# Reshaping a nanobody interface on a cupin protein

The starting design is a 125-residue nanobody set against a cupin domain-containing protein from the Terrabacteria group.

Target sequence: MSTYPSFQRINLKDLYQRITDDYQNFIVNEVDESCMHLAVMTGTYPWHRHPDADELFLVLEGELIIEFKEHEAVTLHPYEIFTIPAGIIHRTRTTQRSVNLCFEHTQATTEFV

Starting nanobody: QVQLVESGGGVVQPGRSLRLSCAASGSVSSIDIMGWYRQAPGKQRELVASIRIRSGRTNYADSVKGRFTISRDNSKNTMYLQMNSLKPEDTAVYYCYALALESIGPYIGAKYRYWGQGTQVTVSS

Predicted starting complex, target first:
């Protein structure tokens, strides 16, 4: 049975370097009531919101463009972060492969617009 | 997608026990959290207990701590809620839920919450 380990070093590059899909997103680990997703993507992810959870992005490779309905778009480069408050409709877009982390509450859900 | 079927509800006297079961089917490998909500007439649905599948970490509402225990079968996609020392206040429809990270059609890598149909628990003489 898989677990989210404590007292164990996890190399994120080992996890994502083999991924060639246009999109992959999976939970890597948990801290208290929050979890960390690792995502590899190319292209545009649809407009959506997380009604009850903030969402923090951290870019590891490539660029991530975050677009909003009522706010200026934000472009994240490697080692840049941005927190999207709960309920804010957004989409993410890349032109080339992007590797990023996403932190959010374990109970977060996705609501497409 | 995930389908959830509850069982084990019924009518019991105060102080007695019940065990609820929730069987999951479909894309069960994508489930990250399972748990129970309940809803009494005229009240909002409230969390009772949850279990995070990979870490095993559990969470309980204050009103049920020490009386209810959530668990999973090692070899099955079945979750249980052992409800001891039942009180009239525990009377409600109990809903199994699951939170899963799935790709459905063009919507890749999204988190969905699934609900069972509900099972009635009534604590009264």
């Amino acid at each position: 049975m898989s677990t989210y380990p404590s007292f164990q070093r996890i190399n994120l590059k080992d996890l994502y370097q083999r991924i060639t899909d246009d999109y992959q997103n999976f939970i890597v680990n948990e801290v208290d009531e929050s979890c960390m997703h690792l995502a590899v993507m190319t292209g545009t992810y649809p407009w959506h919101r997380h009604p009850d959870a903030d969402e923090l992005f951290l870019v590891l490779e490539g660029e991530l463009i975050i677009e909003f309905k009522e706010h200026e778009a934000v472009t994240l480069h490697p080692y840049e972060i941005f927190t999207i408050p709960a309920g804010i409709i957004h989409r993410t877009r890349t032109t080339q492969r992007s590797v990023n982390l996403c932190f959010e509450h374990t109970q977060a859900t996705t609501e497409f617009v | 997608q995930v389908q959830l079927v509850e069982s084990g509800g019924g009518v019991v006297q105060p102080g007695r026990s019940l065990r609820l079961s929730c069987a999951a089917s479909g894309s069960v490998s994508s489930i990250d959290i399972m748990g129970w909500y309940r809803q009494a007439p005229g009240k909002q649905r409230e969390l009772v207990a949850s279990i995070r599948i990979r870490s095993g970490r559990t969470n309980y509402a204050d009103s049920v701590k020490g009386r209810f225990t959530i668990s999973r079968d090692n070899s099955k996609n079945t979750m249980y809620l052992q409800m001891n020392s039942l009180k009239p206040e525990d009377t409600a429809v109990y809903y199994c839920y699951a939170l899963a990270l799935e790709s459905i059609g063009p919507y890749i890598g999204a988190k969905y919450r699934y609900w069972g149909q509900g099972t009635q628990v009534t604590v009264s003489s």

All structures and binding outcomes here are predictions from modelled complexes, with nothing measured. Numbering is sequential along each chain, without an antibody scheme.

CDR2 faces an acidic patch, where its R52 forms salt bridges with target E30 and E33. In CDR1, I33 rests on target T106 and Q107. CDR3 spreads further: Y107 and I108 reach the rings of target Y23, Y45, P46 and F112, K111 pairs with target E104, and Y97 and R113 hydrogen-bond to target Q107. Each variant is made from, and compared with, the best design so far, called the parent sequence.

## Variant 1

I to P at position 108 leaves the nanobody a stronger predicted binder. Proline keeps the packing on target Y23 and the backbone hydrogen bond to Y45, and also reaches Q24. Binder L101, S103 and Y107 gain contacts too, so the rigid ring may settle CDR3 into a better-fitting shape. The edit is carried forward.

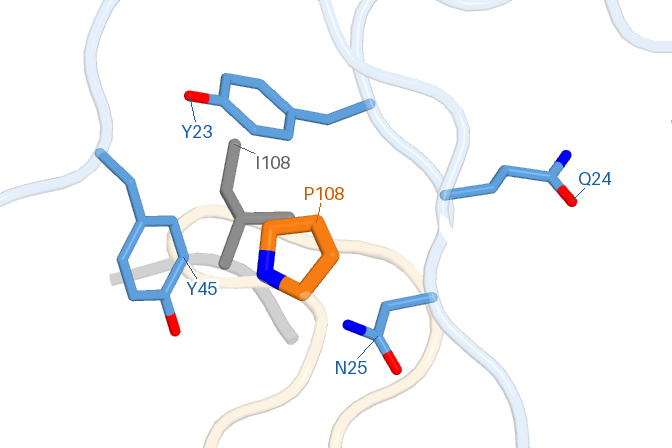
I to P at position 108 near target Y23, Q24, N25 and Y45, with the old side chain gray, the new one orange and target residues blue. Only one of the repeated predictions is pictured each time, with dashes for its possible hydrogen bonds; only those that persist from model to model count as bonds in the text.

## Variant 2

Together, I to T at position 33, Y to R at 107 and Y to H at 112 hurt predicted binding. Arginine gives up the tyrosine's packing on target Y45 and P46, while threonine and histidine only graze target T106 and F112, respectively. Thinner nonpolar contact at all three sites is a plausible cause.

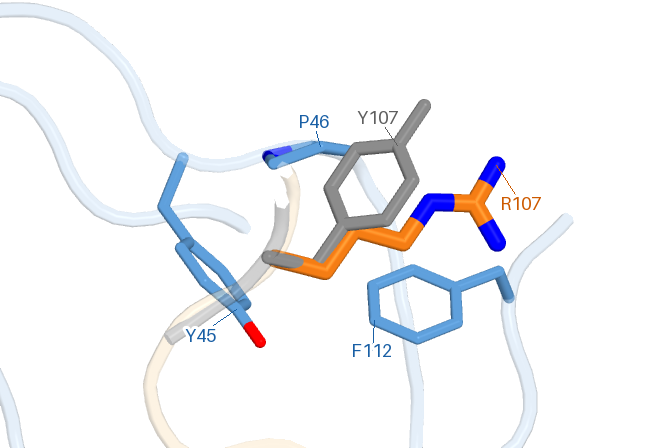
Y to R at position 107 beside target Y45, P46 and F112.

## Variant 3

With I to R at position 33, L to Y at 101 and P to E at 108, the nanobody is expected to bind far less tightly. No reliable pose emerges. The edits put charges where nonpolar side chains meet target T106 and Y23, which may be costly, though the larger residue near target I27 and H37 could contribute.

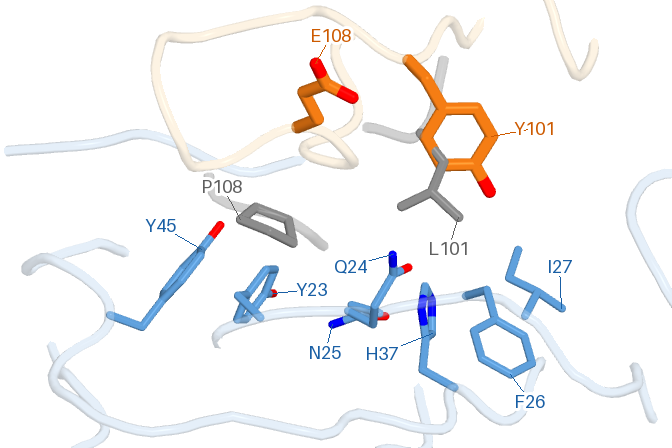
P to E at position 108 and L to Y at 101, with target Y23, I27, H37 and Y45.

## Variant 4

For I to V at position 33, predicted affinity stays about level with the parent sequence. Valine, one carbon shorter, only brushes target T106 and Q107, so isoleucine's fuller packing on T106 seems to add little. The edit is not kept.

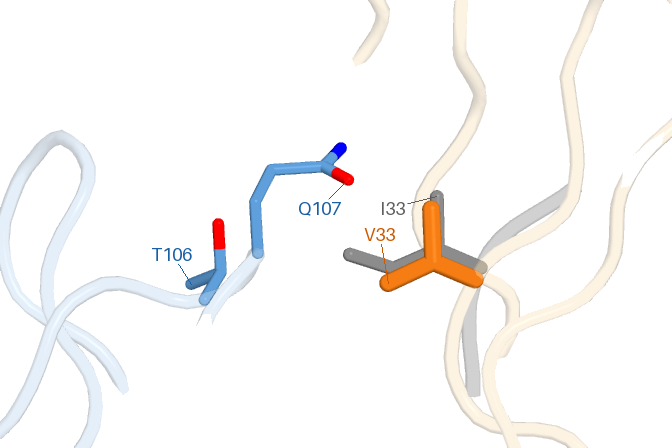
I to V at position 33 beside target T106 and Q107.

## Variant 5

Y to I at position 112 with R to H at 113 yields a much looser predicted binder, whose placement is uncertain. In the parent sequence, Y112 lies against target F112, and R113 hydrogen-bonds to both backbone and side chain of target Q107. Histidine probably lacks the reach for that, but either edit could be responsible.

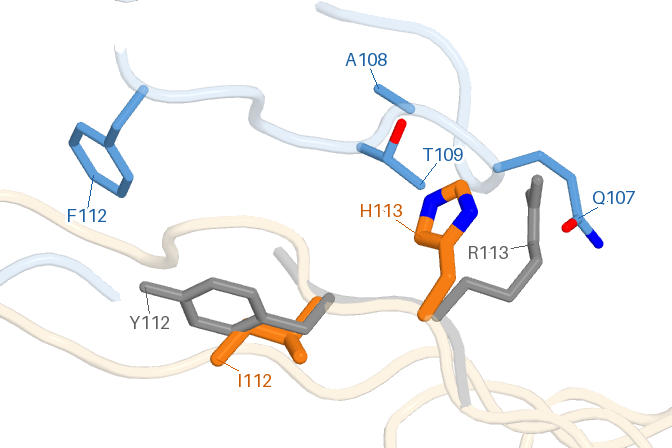
R to H at position 113 and Y to I at 112, laid onto the parent's pose near target Q107, T109 and F112.

## Variant 6

R to L at position 54 with A to S at 110 is predicted to be unfavorable. Leucine touches more of the target's N-terminus than arginine does, spanning M1 to Y4. Serine still sits on target T110 and F112 but lacks alanine's backbone hydrogen bond to Y45. That loss, or removing a positive charge near the acidic patch, may outweigh the added packing.

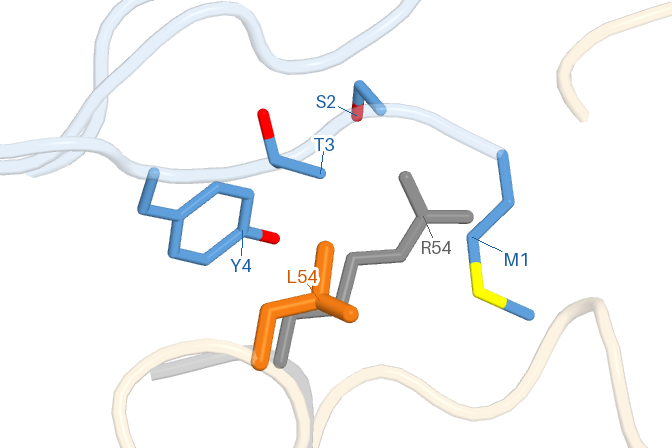
R to L at position 54 along target M1 to Y4.

## Variant 7

L to D at position 101, K to N at 111 and R to S at 113 leave a far weaker predicted binder, with no dependable pose. The parent's K111 bonds to target H37 and E104, and its L101 also touches H37. Removing two long cations and adding a carboxylate probably suits this region poorly.

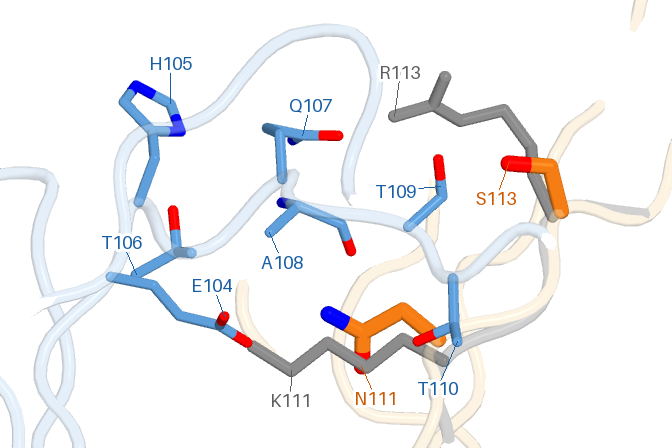
K to N at position 111 and R to S at 113, overlaid on the parent's pose along target E104 to T110.

## Variant 8

Y to F at position 107 neither helps nor hurts predicted binding. Phenylalanine preserves the packing on target Y45, P46 and F112 and the backbone hydrogen bond to Y45, so the hydroxyl appears dispensable. The parent sequence keeps tyrosine.

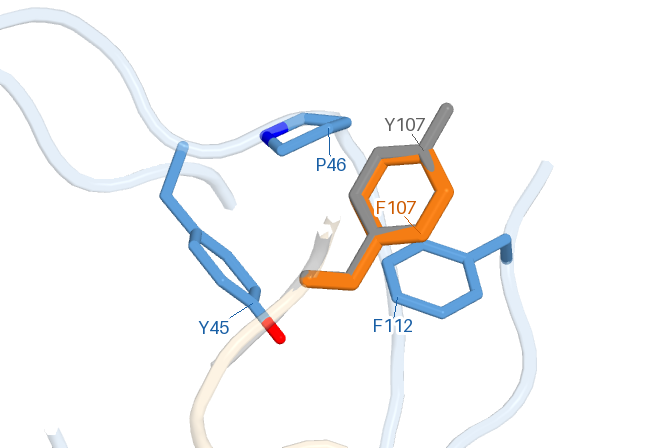
Y to F at position 107 beside target Y45, P46 and F112.

## Variant 9

With R to I at position 52 and Y to T at 97, the nanobody is expected to bind less tightly. Isoleucine still touches target E30 but cannot form arginine's salt bridges to E30 and E33. Threonine loses the hydrogen bond to target Q107. Both sites seem to need polar groups with a long reach, though their shares cannot be separated.

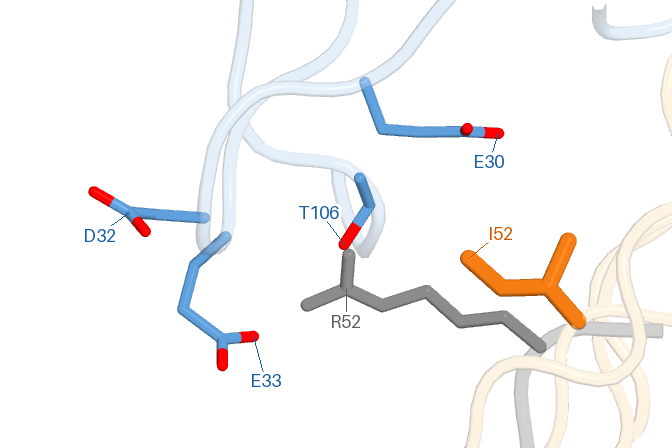
R to I at position 52 with target E30, D32, E33 and T106.

## Variant 10

For I to T at position 33, S to P at 55 and S to Y at 103, predicted affinity sinks far below the parent sequence, and the pose is unresolved. The original serines hydrogen-bond to target E30 and the backbone of N25, respectively. Proline might distort CDR2, and tyrosine might crowd a close backbone approach.

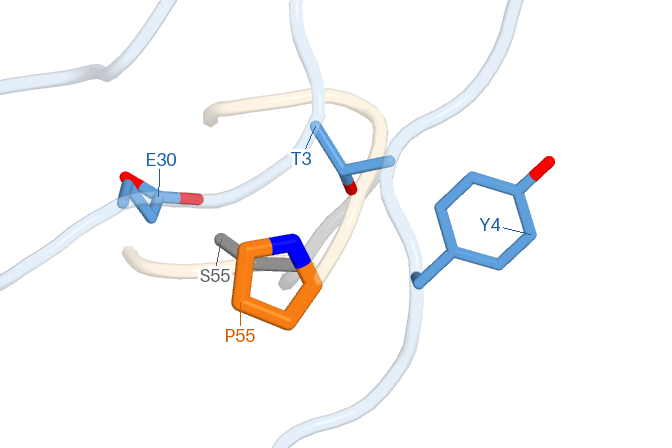
S to P at position 55 near target T3, Y4 and E30.

## Variant 11

I to S at position 33, R to H at 52 and I to S at 104 yield a much looser predicted binder that cannot be placed reliably. Histidine, short and mostly neutral, is probably a poor partner for target E30 and E33. The serines also remove bulk that rests on target T106 and Q24.

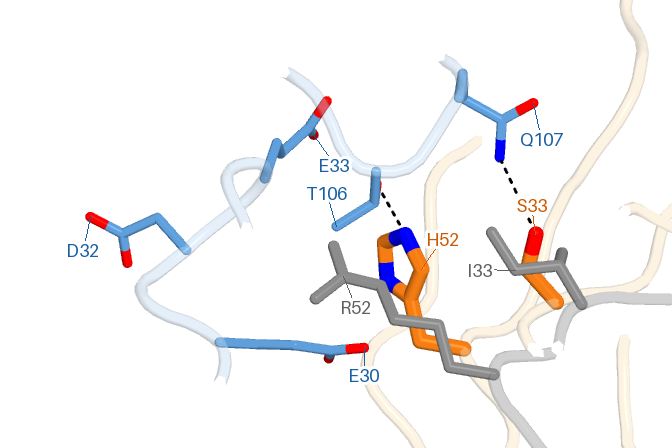
R to H at position 52 and I to S at 33, with target E30, E33, T106 and Q107.

## Variant 12

V to W at position 28 with R to L at 113 is predicted to be strongly unfavorable, and gives no trustworthy pose. Binder V28 has no persistent target contact, so suspicion falls on leucine, whose side chain cannot hydrogen-bond to target Q107. Still, tryptophan could disturb CDR1.

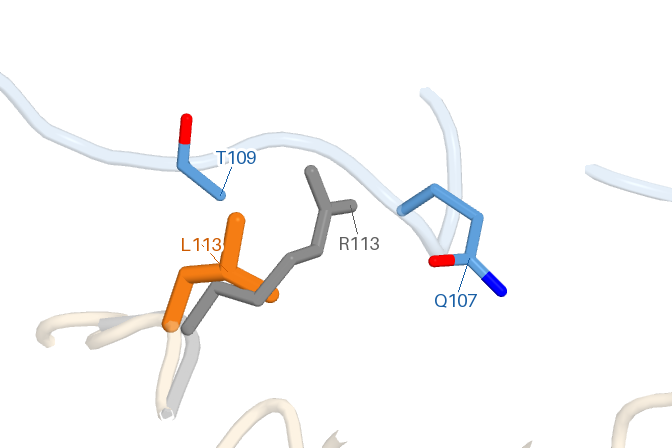
R to L at position 113, superposed on the parent's pose beside target Q107 and T109.

## Variant 13

R to S at position 54, I to Y at 104 and R to H at 113 leave a far weaker predicted binder of uncertain orientation. The first two edits replace side chains lying on target S2, Y4 and Q24. The third again removes R113, adding circumstantial evidence that its bonds to target Q107 matter.

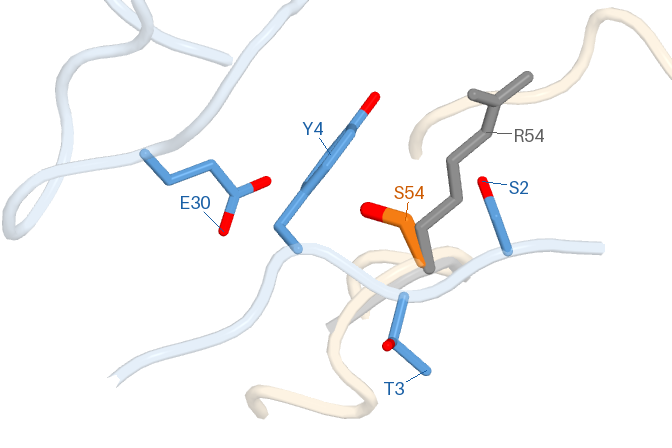
R to S at position 54, laid onto the parent's pose near target S2, T3, Y4 and E30.

## Variant 14

Together, D to I at position 32, L to I at 99 and G to I at 109 help predicted binding. Binder I32 loses the hydrogen bond to target Y4 and only skims I27, while binder I99 extends its packing from target Q107 to T109. Where glycine hardly makes contact, binder I109 leans on target Y23 and bonds through its backbone to Y45.

Filling that space may help, as may removing an aspartate that starts out near target E30. No edit is isolated, and all three are carried forward.

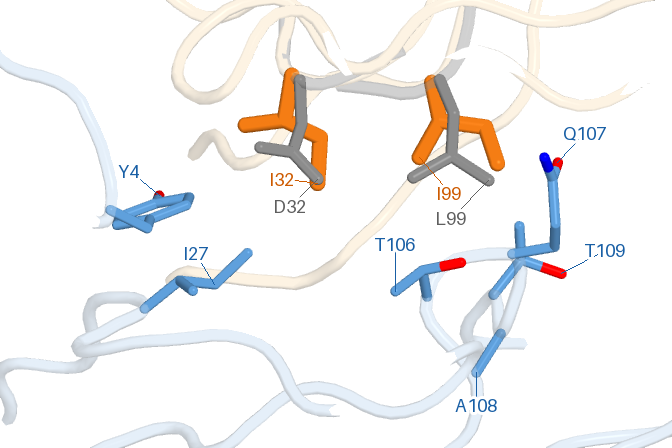
L to I at position 99 and D to I at 32, with target Y4, I27, Q107 and T109.

## Variant 15

With Y to F at position 107 and K to L at 111, the nanobody is expected to bind far less tightly, and no clear pose emerges. The phenylalanine is harmless in variant 8, making leucine the likelier cause. It can replace neither lysine's salt bridge to target E104 nor its hydrogen bond to H37.

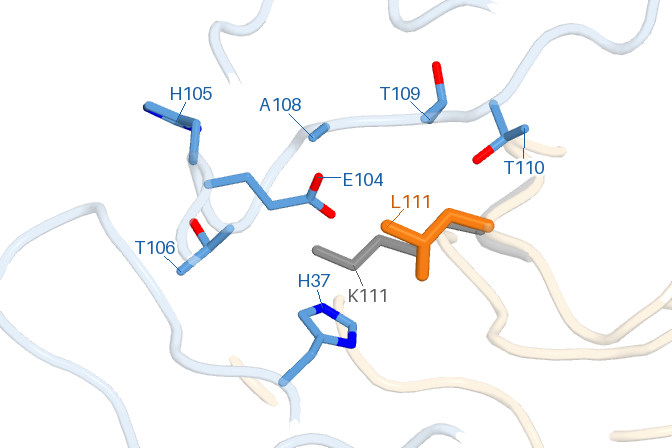
K to L at position 111, overlaid on the parent's pose near target H37, E104, A108 and T110.

## Variant 16

For S to A at position 55 with Y to F at 112, predicted affinity stays about level with the parent sequence. Alanine drops the hydrogen bond to target E30, and the new phenylalanine still meets the target's F112. Neither hydroxyl seems essential, and neither edit is kept.

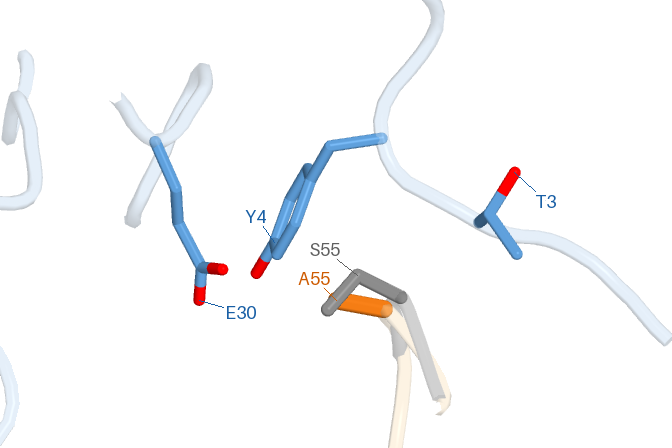
S to A at position 55 near target T3, Y4 and E30.

## Variant 17

L to F at position 101 with I to V at 104 yields a tighter predicted binder. Phenylalanine keeps leucine's contact with target H37 and adds N25, while binder R54 gains a hydrogen bond to target T3. Binder position 104 has no lasting contact before or after, so the broader ring is the likelier, though unproven, explanation. Both edits are carried forward.

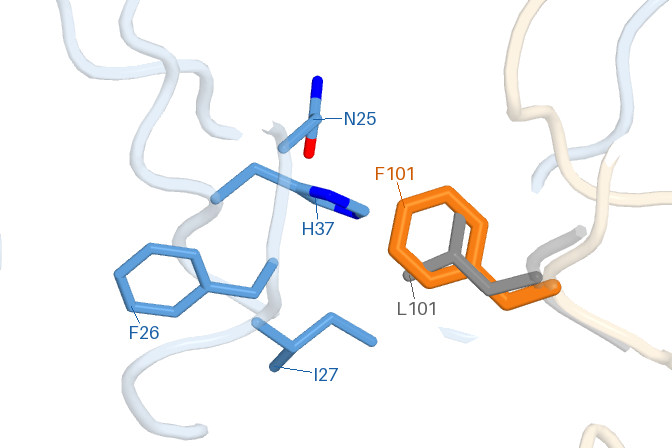
L to F at position 101 with target N25, F26, I27 and H37.

## Variant 18

P to Y at position 108 is predicted to be strongly unfavorable. Tyrosine keeps contact with target Y23, Y45 and P46 and adds a hydrogen bond to the backbone of T44, though both it and binder Y107 lose target F112. The contacts hardly explain so large a drop. Proline's compactness or its restraint on the loop may be what counts.

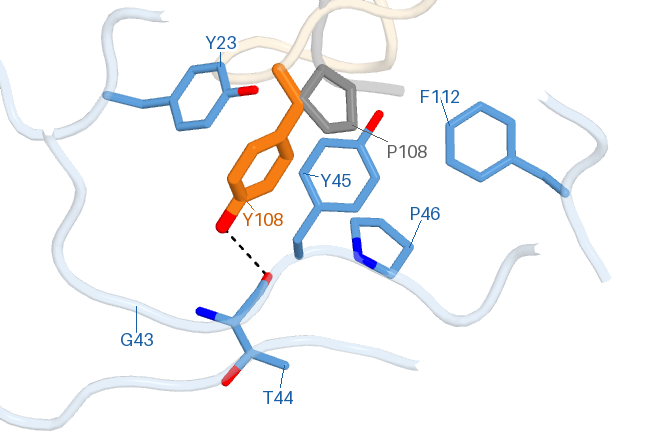
P to Y at position 108 among target Y23, T44, Y45, P46 and F112.

## Variant 19

Y to K at position 97 with Y to F at 107 leaves a weaker predicted binder. Lysine still hydrogen-bonds to target Q107 and phenylalanine still meets target F112, but binder R113 loses its bond to the Q107 backbone, and binder R54 its bond to target T3. Given variant 8, lysine is the likelier cause, perhaps because its charge unsettles R113.

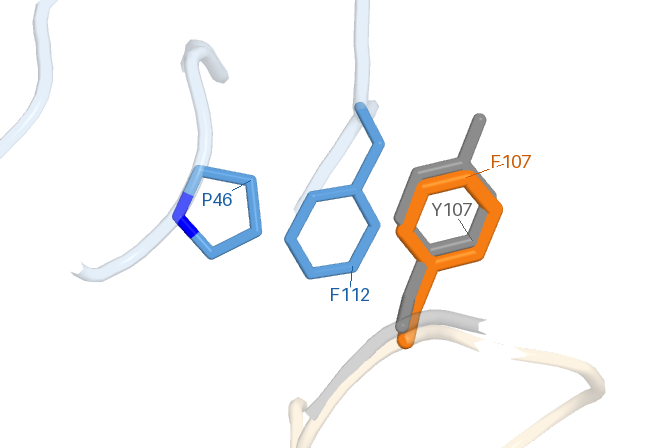
Y to F at position 107 beside target P46 and F112.

## The final design

Variant 17 is the best overall and is predicted to bind far better than the start. It carries D to I at position 32, L to I at 99, L to F at 101, I to V at 104, I to P at 108 and G to I at 109.

Final sequence: QVQLVESGGGVVQPGRSLRLSCAASGSVSSIIIMGWYRQAPGKQRELVASIRIRSGRTNYADSVKGRFTISRDNSKNTMYLQMNSLKPEDTAVYYCYAIAFESVGPYPIAKYRYWGQGTQVTVSS

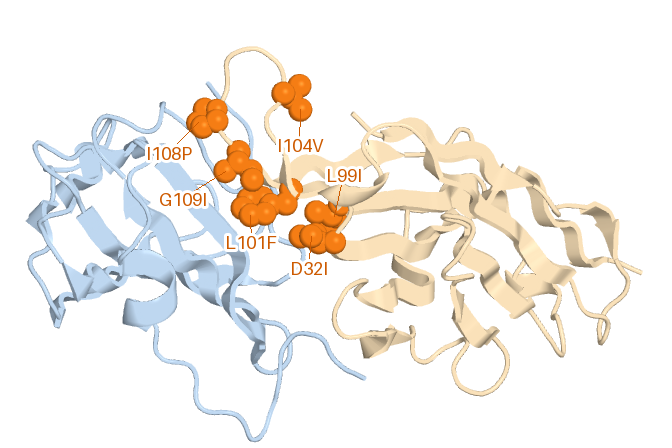
The final complex, with the target pale blue, the binder pale orange and side chains that differ from the start as orange spheres.

## What this target wants

The predictions favor long, positive side chains at three binder positions: R52 against target E30 and E33, K111 against target H37 and E104, and R113 against target Q107. Every variant replacing one fares worse, although each also carries other edits. They likewise favor keeping binder Y97 beside target Q107.

Elsewhere in CDR3, they favor well-fitted nonpolar residues. Proline at 108, against target Y23, Y45 and P46, has the most direct support. Phenylalanine at 101 and isoleucines at 32, 99 and 109 belong to favorable combinations. Aromatic rings at binder 107 and 112 suit target F112, with or without a hydroxyl, and position 33 tolerates valine.

The modelled results argue against shortening or neutralizing the three cations, putting charged residues at the nonpolar packing sites, or trading the proline for a bulky ring, even one that adds a hydrogen bond.